# Reshaping a minibinder against RsfS

The starting design is a helical minibinder of 67 residues, and its target is the ribosomal silencing factor RsfS from Amylolactobacillus. All structures and binding effects here are computed predictions, not laboratory measurements.

Target sequence: MNSKDLLKLIVGAVDEKHGEEIIVYDMRGISILSDYVVITNGNSNRQAHAITENVSEKLKEVNYYDFNIEGNKDSNWLLIDAKEVLVNVFTDEAREFYGLEKLWSDAKEIPVAELVD

Starting binder: PNFEKMPIGEVVKFAKDHKGNKRLANMAKQFKADNMPVEPARIALKVLEKTDSEAAQVMRDVLKMMQ

In silico complex, binder last:
């Protein structure tokens, strides 16, 4: 599975659990260790964890096990490190507080419409 | 700048622009004095290690001072 197919699977899983304001940064040409960074939020800790769990389950369904999840049941920021795709799932408040998106103001965004057919 | 209210991206940019500056050391001291939780900084480090190695080193130094 190439990194673009992986990205589509992940964004689909986020969208299925109603991840809000999904943003995808194209890191190719900026970083050699990661092709894409995904940022989204849920309305609550419960929704953020449900999004994260659904991404994990969809990866397993296609026999992709090469990922790690950082964070615990009380976290307001969860990371799914799927190697070439980094998925950041926040609560609303945590997303605004940490402002992770400002790190990549110069990166190209991939329209989500191109990733969910 | 008020470091405890700055987004992570702005903290990293500030730290890169002022490497070796007393303001970076004061930032780490303020985070420790406020008992800021280390979990978000560890998650940020994991992201930065794969996206920006210079910023990762800054975050690694901040984490060391918080502990």

The binder's third helix lays P40, I43, A44, V47 and T51 across a largely hydrophobic target surface that includes W77, L79, Y98 and W104. Along the edge, binder K46 and K50 pair with target E70 and D81. The first helix brings I8, E10 and V12 to target Y98, K102 and L103, respectively.

Every swap is in the binder, and each variant is built from and compared with the best design so far, called the parent.

## 1. I8L and K50L

I8 rests against target W77 and Y98. K50 lies along target L33 and L86 and forms a salt bridge with D81, close to the like-charged K83.

There is reason to expect that these two leucines weaken binding, so the parent stays. The variant has no reliable placement on the target. Leucine cannot keep the salt bridge, but either swap could be responsible.

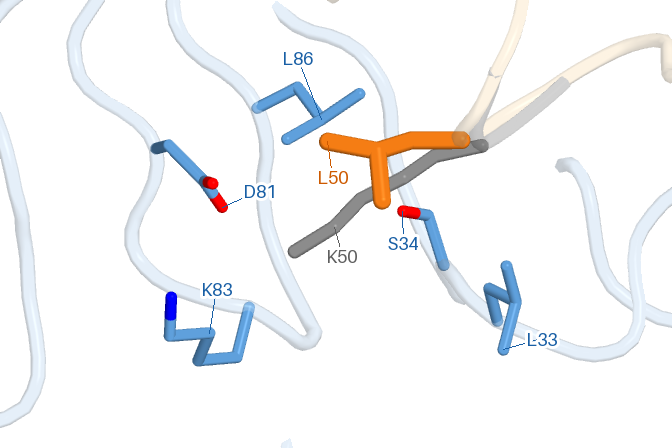
K50L near target L33, D81, K83 and L86, with the old side chain gray, the new one orange and target residues blue. The close-ups each come from a single predicted structure, whose polar contacts are dashed; the discussion ignores those that don't recur across predictions.

## 2. E39G and I43V

In the third helix, E39 hydrogen-bonds to target S75, while I43 covers target W77 and L79.

When both swaps are applied, contact with the target should weaken, and neither is kept. No trustworthy pose emerges. Glycine removes a hydrogen-bonding side chain and may loosen the helix, while valine offers less surface to bury.

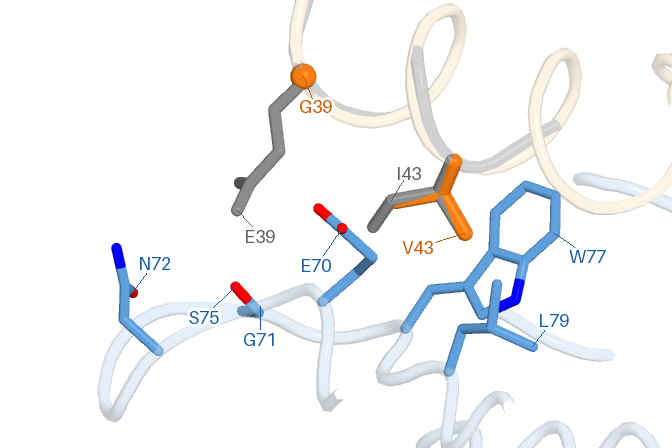
I43V and E39G beside target S75, W77 and L79.

## 3. K50Y

Here only K50 changes, trading the partner of target D81 for an aromatic ring.

The K50Y form is predicted to grip less tightly and is dropped. Its placement is uncertain, but lysine plausibly suits this site because it combines a slim hydrocarbon stem for target L33 and L86 with a positive tip for D81.

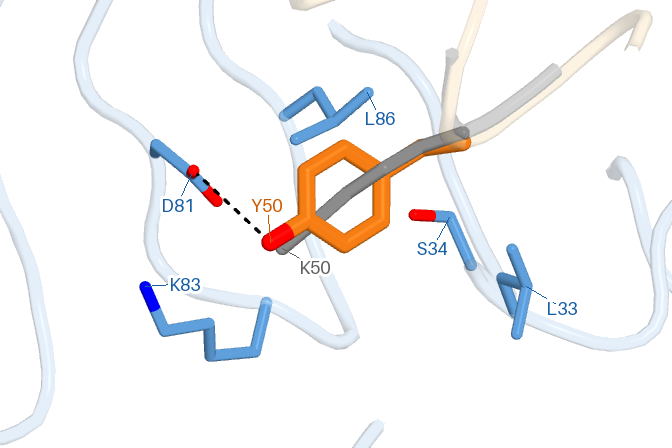
K50Y among target L33, D81, K83 and L86.

## 4. I8V, A44G and E49K

I8 contacts target W77 and Y98, A44 also meets W77, and E49 just brushes target L33.

The modelled effect of this trio is to weaken binding, leaving the parent in place. There is no dependable pose to inspect. Trimming two side chains around target W77 could cost packing, although the charge reversal may also contribute.

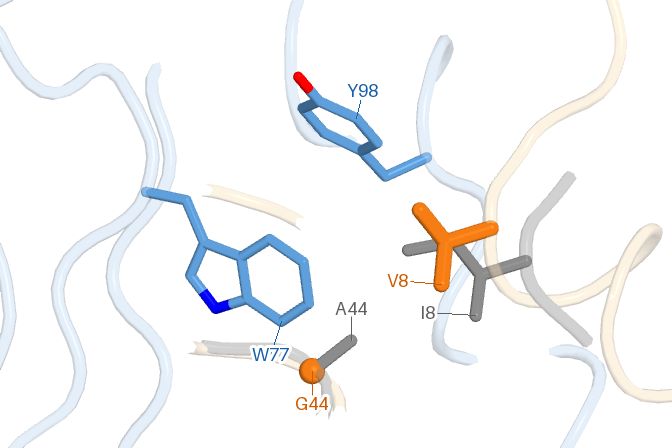
I8V and A44G next to target W77 and Y98.

## 5. P7G and P40W

P7, in a binder loop, skims target F97, Y98, G99 and K102. P40, in the third helix, sits against target W77 and Y98.

This interface is likely about as good as that of the parent, which is retained. W40 meets the same two aromatics, and G7 grazes only F97 and Y98. The much larger ring apparently finds no additional partner.

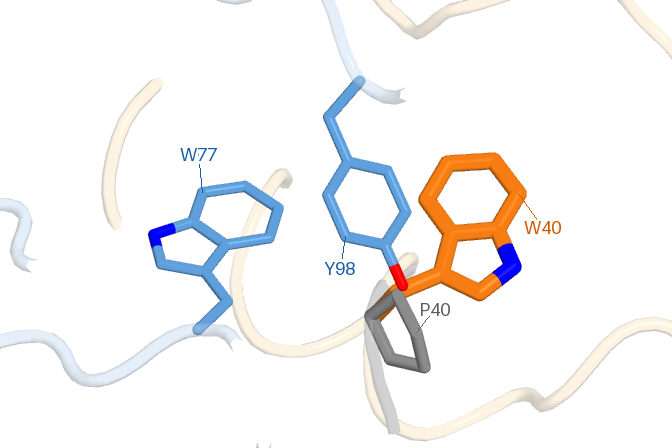
P40W with target W77 and Y98.

## 6. K22P, A28G and A44Y

K22 and A28 belong to the second helix and make no lasting target contact. A44 presents only a methyl group to target W77.

There is reason to expect stronger binding from these swaps, and all three enter the parent. Y44 reaches target W77, Y98 and L100 and hydrogen-bonds to the Y98 backbone. The first helix's contacts shift too: G9 takes over I8's backbone bond to target Y98, I8 bonds to and packs against target F97, and E10 loses its salt bridge to target K102.

Tyrosine filling space that alanine left open is an attractive explanation, though this variant cannot separate it from the other swaps.

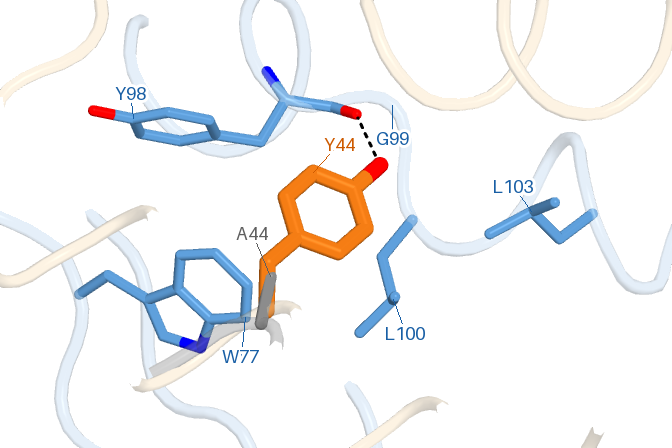
A44Y amid target W77, Y98, L100 and L103.

## 7. A33V and P37E

A33, in the second helix, has no regular target partner. P37, in the following loop, lightly touches target Y98.

With these swaps applied, binding should strengthen, and both carry forward. Neither new residue holds a target contact, and a salt bridge from binder K46 to target D81 disappears. The contacts do not explain the gain.

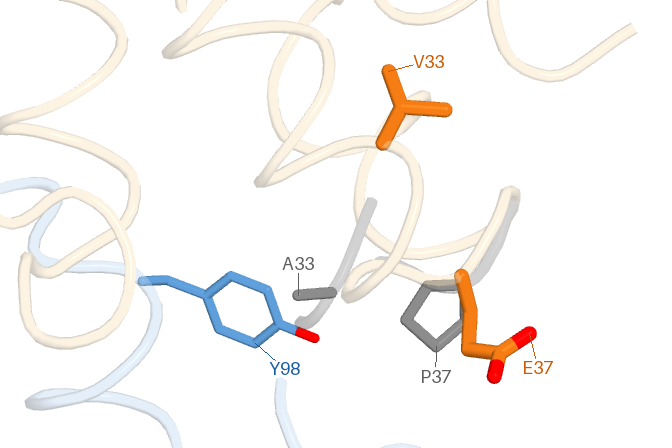
P37E and A33V shown with target Y98.

## 8. P7S, E10Q and T51E

P7 skims the target around F97, E10 leans on target K102, and T51 nestles against target M27 and W104.

This form is predicted to grip far less tightly and is discarded. Yet Q10 still meets K102, and E51 keeps its neighbors while adding target V37 and hydrogen bonds to S31 and S34. Burying a carboxylate among hydrophobic groups may cost more than those bonds repay. Losing the charge at binder position 10 is another candidate.

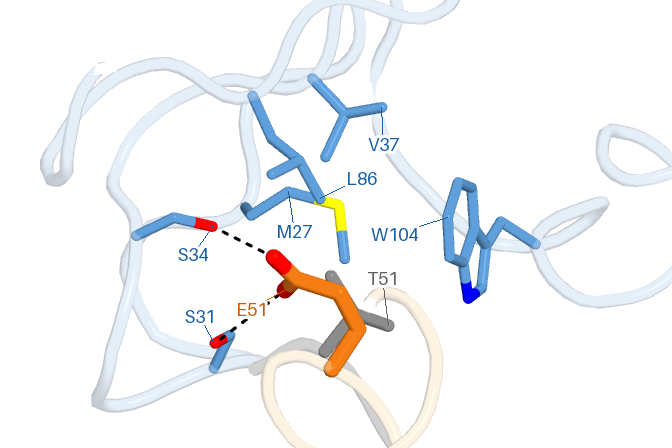
T51E surrounded by target M27, S31, S34, V37 and W104.

## 9. G9L, E10W and E39N

G9 shares a backbone hydrogen bond with target Y98, E10 contacts target K102, and E39 bonds to target N72 and S75.

The computed effect is much weaker binding, so the parent stands. The variant cannot be placed with confidence. Two bulky residues might crowd the close approach between the backbones, but the change at position 39 could matter too.

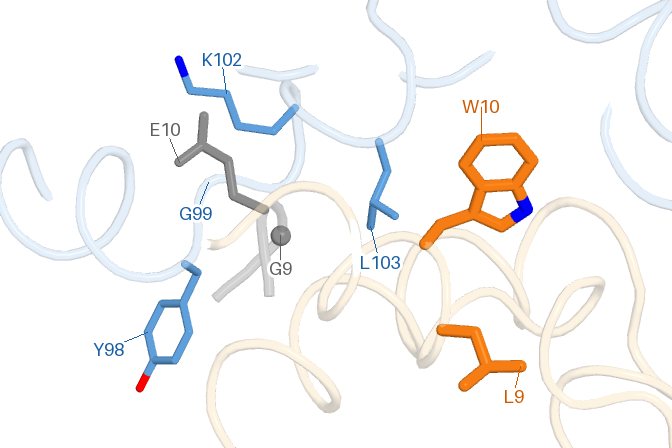
G9L and E10W laid onto the parent's pose, near target Y98, G99 and K102.

## 10. E10L

This swap changes only E10, the first-helix acid lying against target K102.

The E10L interface is likely far worse than the parent's, and the swap is left behind. No reliable pose is available. Leucine can pack but cannot complement lysine's charge, suggesting that this site prefers an acidic or at least polar residue.

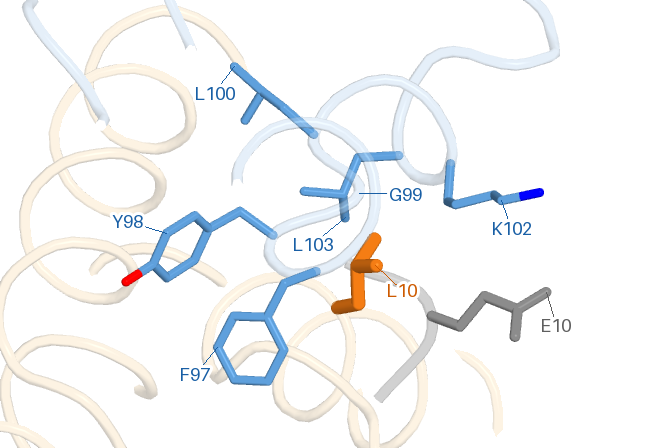
E10L laid onto the parent's pose, beside target Y98, K102 and L103.

## 11. I43W and V47N

I43 touches target E70, W77 and L79. One helical turn along, V47 sits among target L79, L100 and W104.

There is reason to expect far weaker binding from this pair, which is not kept. Its position on the target is unresolved. Tryptophan may be too large, while asparagine brings a polar amide into oily surroundings.

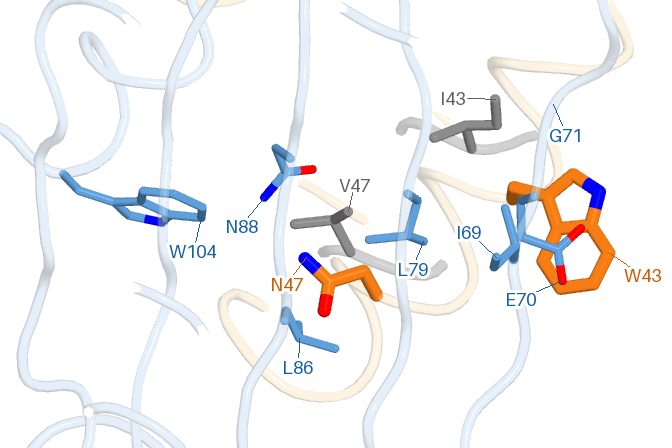
I43W and V47N laid onto the parent's pose, with target E70, L79 and W104.

## 12. K13I

K13, in the first helix, makes only glancing contact with target K102 and L103.

When K13I is applied, binding should weaken sharply, so lysine stays. No convincing pose results, and such light contacts do not account for the loss. An effect on the binder's own helix is possible.

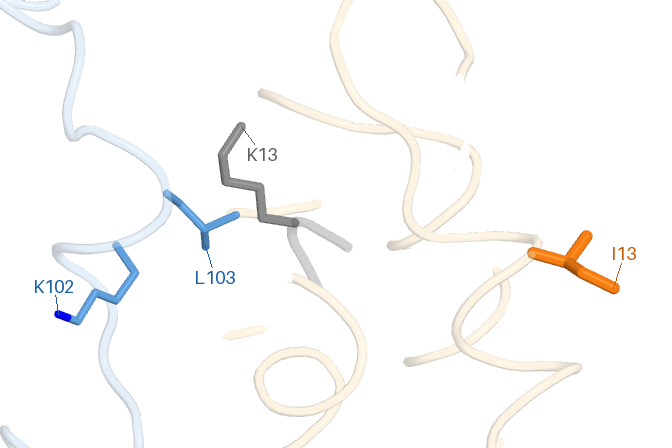
K13I laid onto the parent's pose, near target K102 and L103.

## 13. V12R and A55R

V12 presses against target L103, which A55 in the fourth helix only grazes.

The double-arginine form is expected to grip far less tightly and is set aside. It has no credible placement. Long, charged side chains probably fit poorly around this leucine, though neither swap is tested alone.

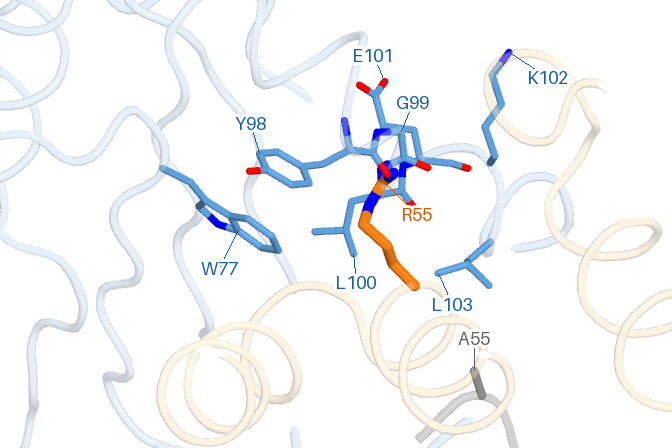
A55R laid onto the parent's pose, with target L100, K102 and L103.

## 14. I8L

I8 now lies against target F97 and Y98, with a backbone hydrogen bond to F97.

What I8L does to predicted binding is weaken it greatly, so isoleucine remains. L8 keeps the hydrogen bond and the Y98 contact but stops packing against F97, which binder M36 now touches. Since the two side chains are isomers, the position of the branch seems to matter.

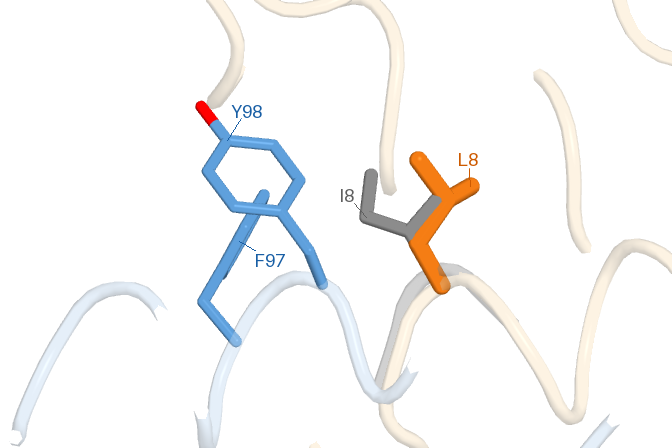
I8L against target F97 and Y98.

## 15. Y44Q

The parent's Y44 spans target W77, Y98, L100 and L103 and bonds to the Y98 backbone.

The Y44Q interface is likely far poorer than the parent's, and tyrosine is retained. Q44 keeps only W77 and L100, without the hydrogen bond, and binder V47 loses touch with target L100. This single swap supports the idea that tyrosine's ring and hydroxyl anchor the interface.

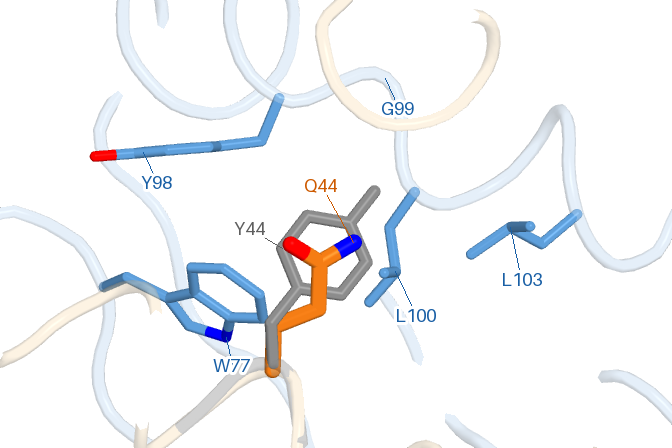
Y44Q among target W77, Y98, L100 and L103.

## 16. I43Y

Tyrosine replaces I43, which lies across target E70, W77 and L79.

There is reason to expect that I43Y weakens binding, and the parent is unchanged. Y43 gains a hydrogen bond to the backbone of target G71 but gives up L79. Compact hydrophobic packing appears to be worth more here than the added bond.

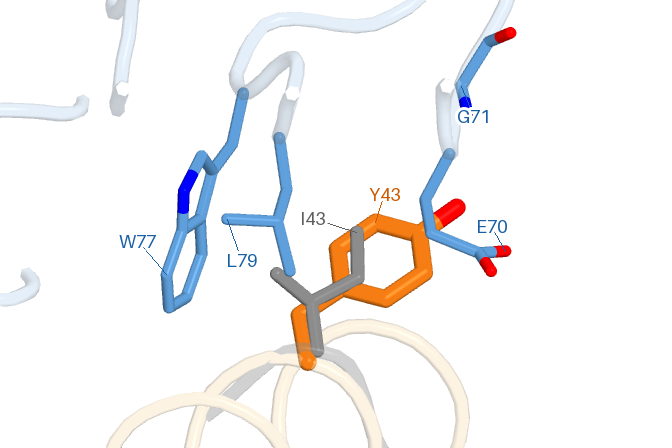
I43Y with target E70, G71, W77 and L79.

## 17. P7L, E10R and K50E

P7 brushes the target near F97, E10 adjoins target K102, and K50 pairs with target D81.

With all three applied, contact should weaken severely, and none is adopted. The prediction offers no firm pose. In the parent's arrangement, both charge reversals would put like charges together, so repulsion is a plausible cause.

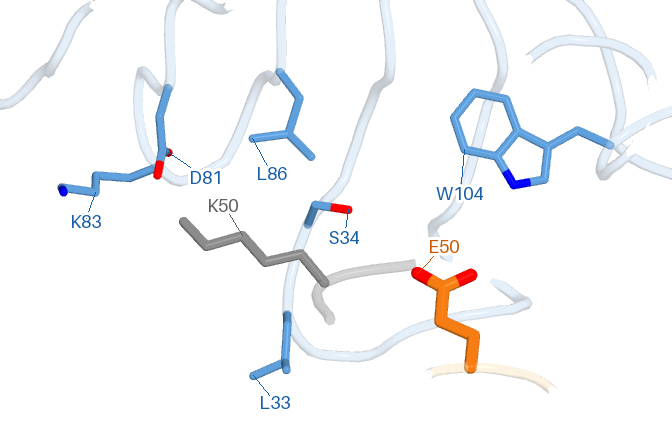
K50E laid onto the parent's pose, near target L33, D81, K83 and L86.

## 18. K32L

K32 sits in the second helix, without a persistent target contact.

The K32L form is predicted to grip far more tightly and becomes the parent. L32 has no lasting contact either, but binder E10 regains its salt bridge with target K102. Leucine may stabilize the binder in a favorable shape, an indirect effect that the contacts alone cannot establish.

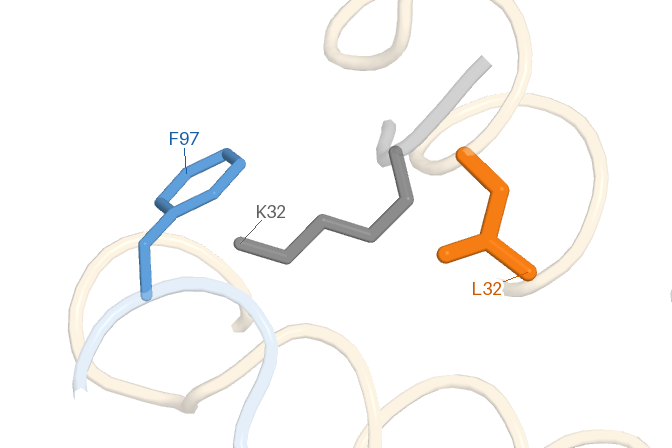
K32L shown with target F97.

## What the predictions favor

The best design is variant 18, carrying K22P, A28G, K32L, A33V, P37E and A44Y. Its predicted binding is far better than the starting design's, and its interface is modelled with confidence.

Final binder: PNFEKMPIGEVVKFAKDHKGNPRLANMGKQFLVDNMEVEPARIYLKVLEKTDSEAAQVMRDVLKMMQ

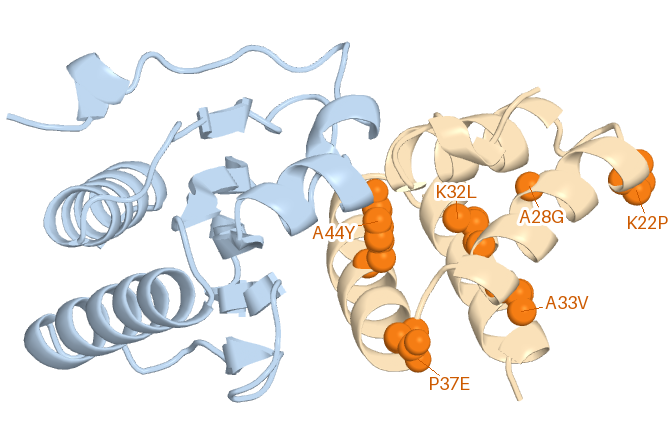
The final complex, with the target pale blue, the binder pale orange and side chains that differ from the start as orange spheres.

Against RsfS, the predictions favor a closely fitted hydrophobic center. Binder position 44 suits tyrosine, which covers target W77, Y98, L100 and L103 while bonding to the backbone. Isoleucine is preferred over leucine at position 8 and over tyrosine at 43. Small, uncharged binder residues complete the surface: G9 at the target Y98 backbone, V12 at L103, and V47 and T51 around W104. Evidence for those four is less direct, since each changes only alongside other swaps.

Around that center, the predictions favor complementary charges. Binder E10 faces target K102, and binder K50 faces target D81. Binder K46, never swapped, pairs with target E70, while binder E39 hydrogen-bonds to target N72 and S75.

The modelled results argue against removing the charges at binder positions 10 and 50, replacing K13 with isoleucine, or putting polar groups into the hydrophobic patches, even when new hydrogen bonds form. They also favor looking beyond the interface, since five of the six retained swaps make no steady contact with the target.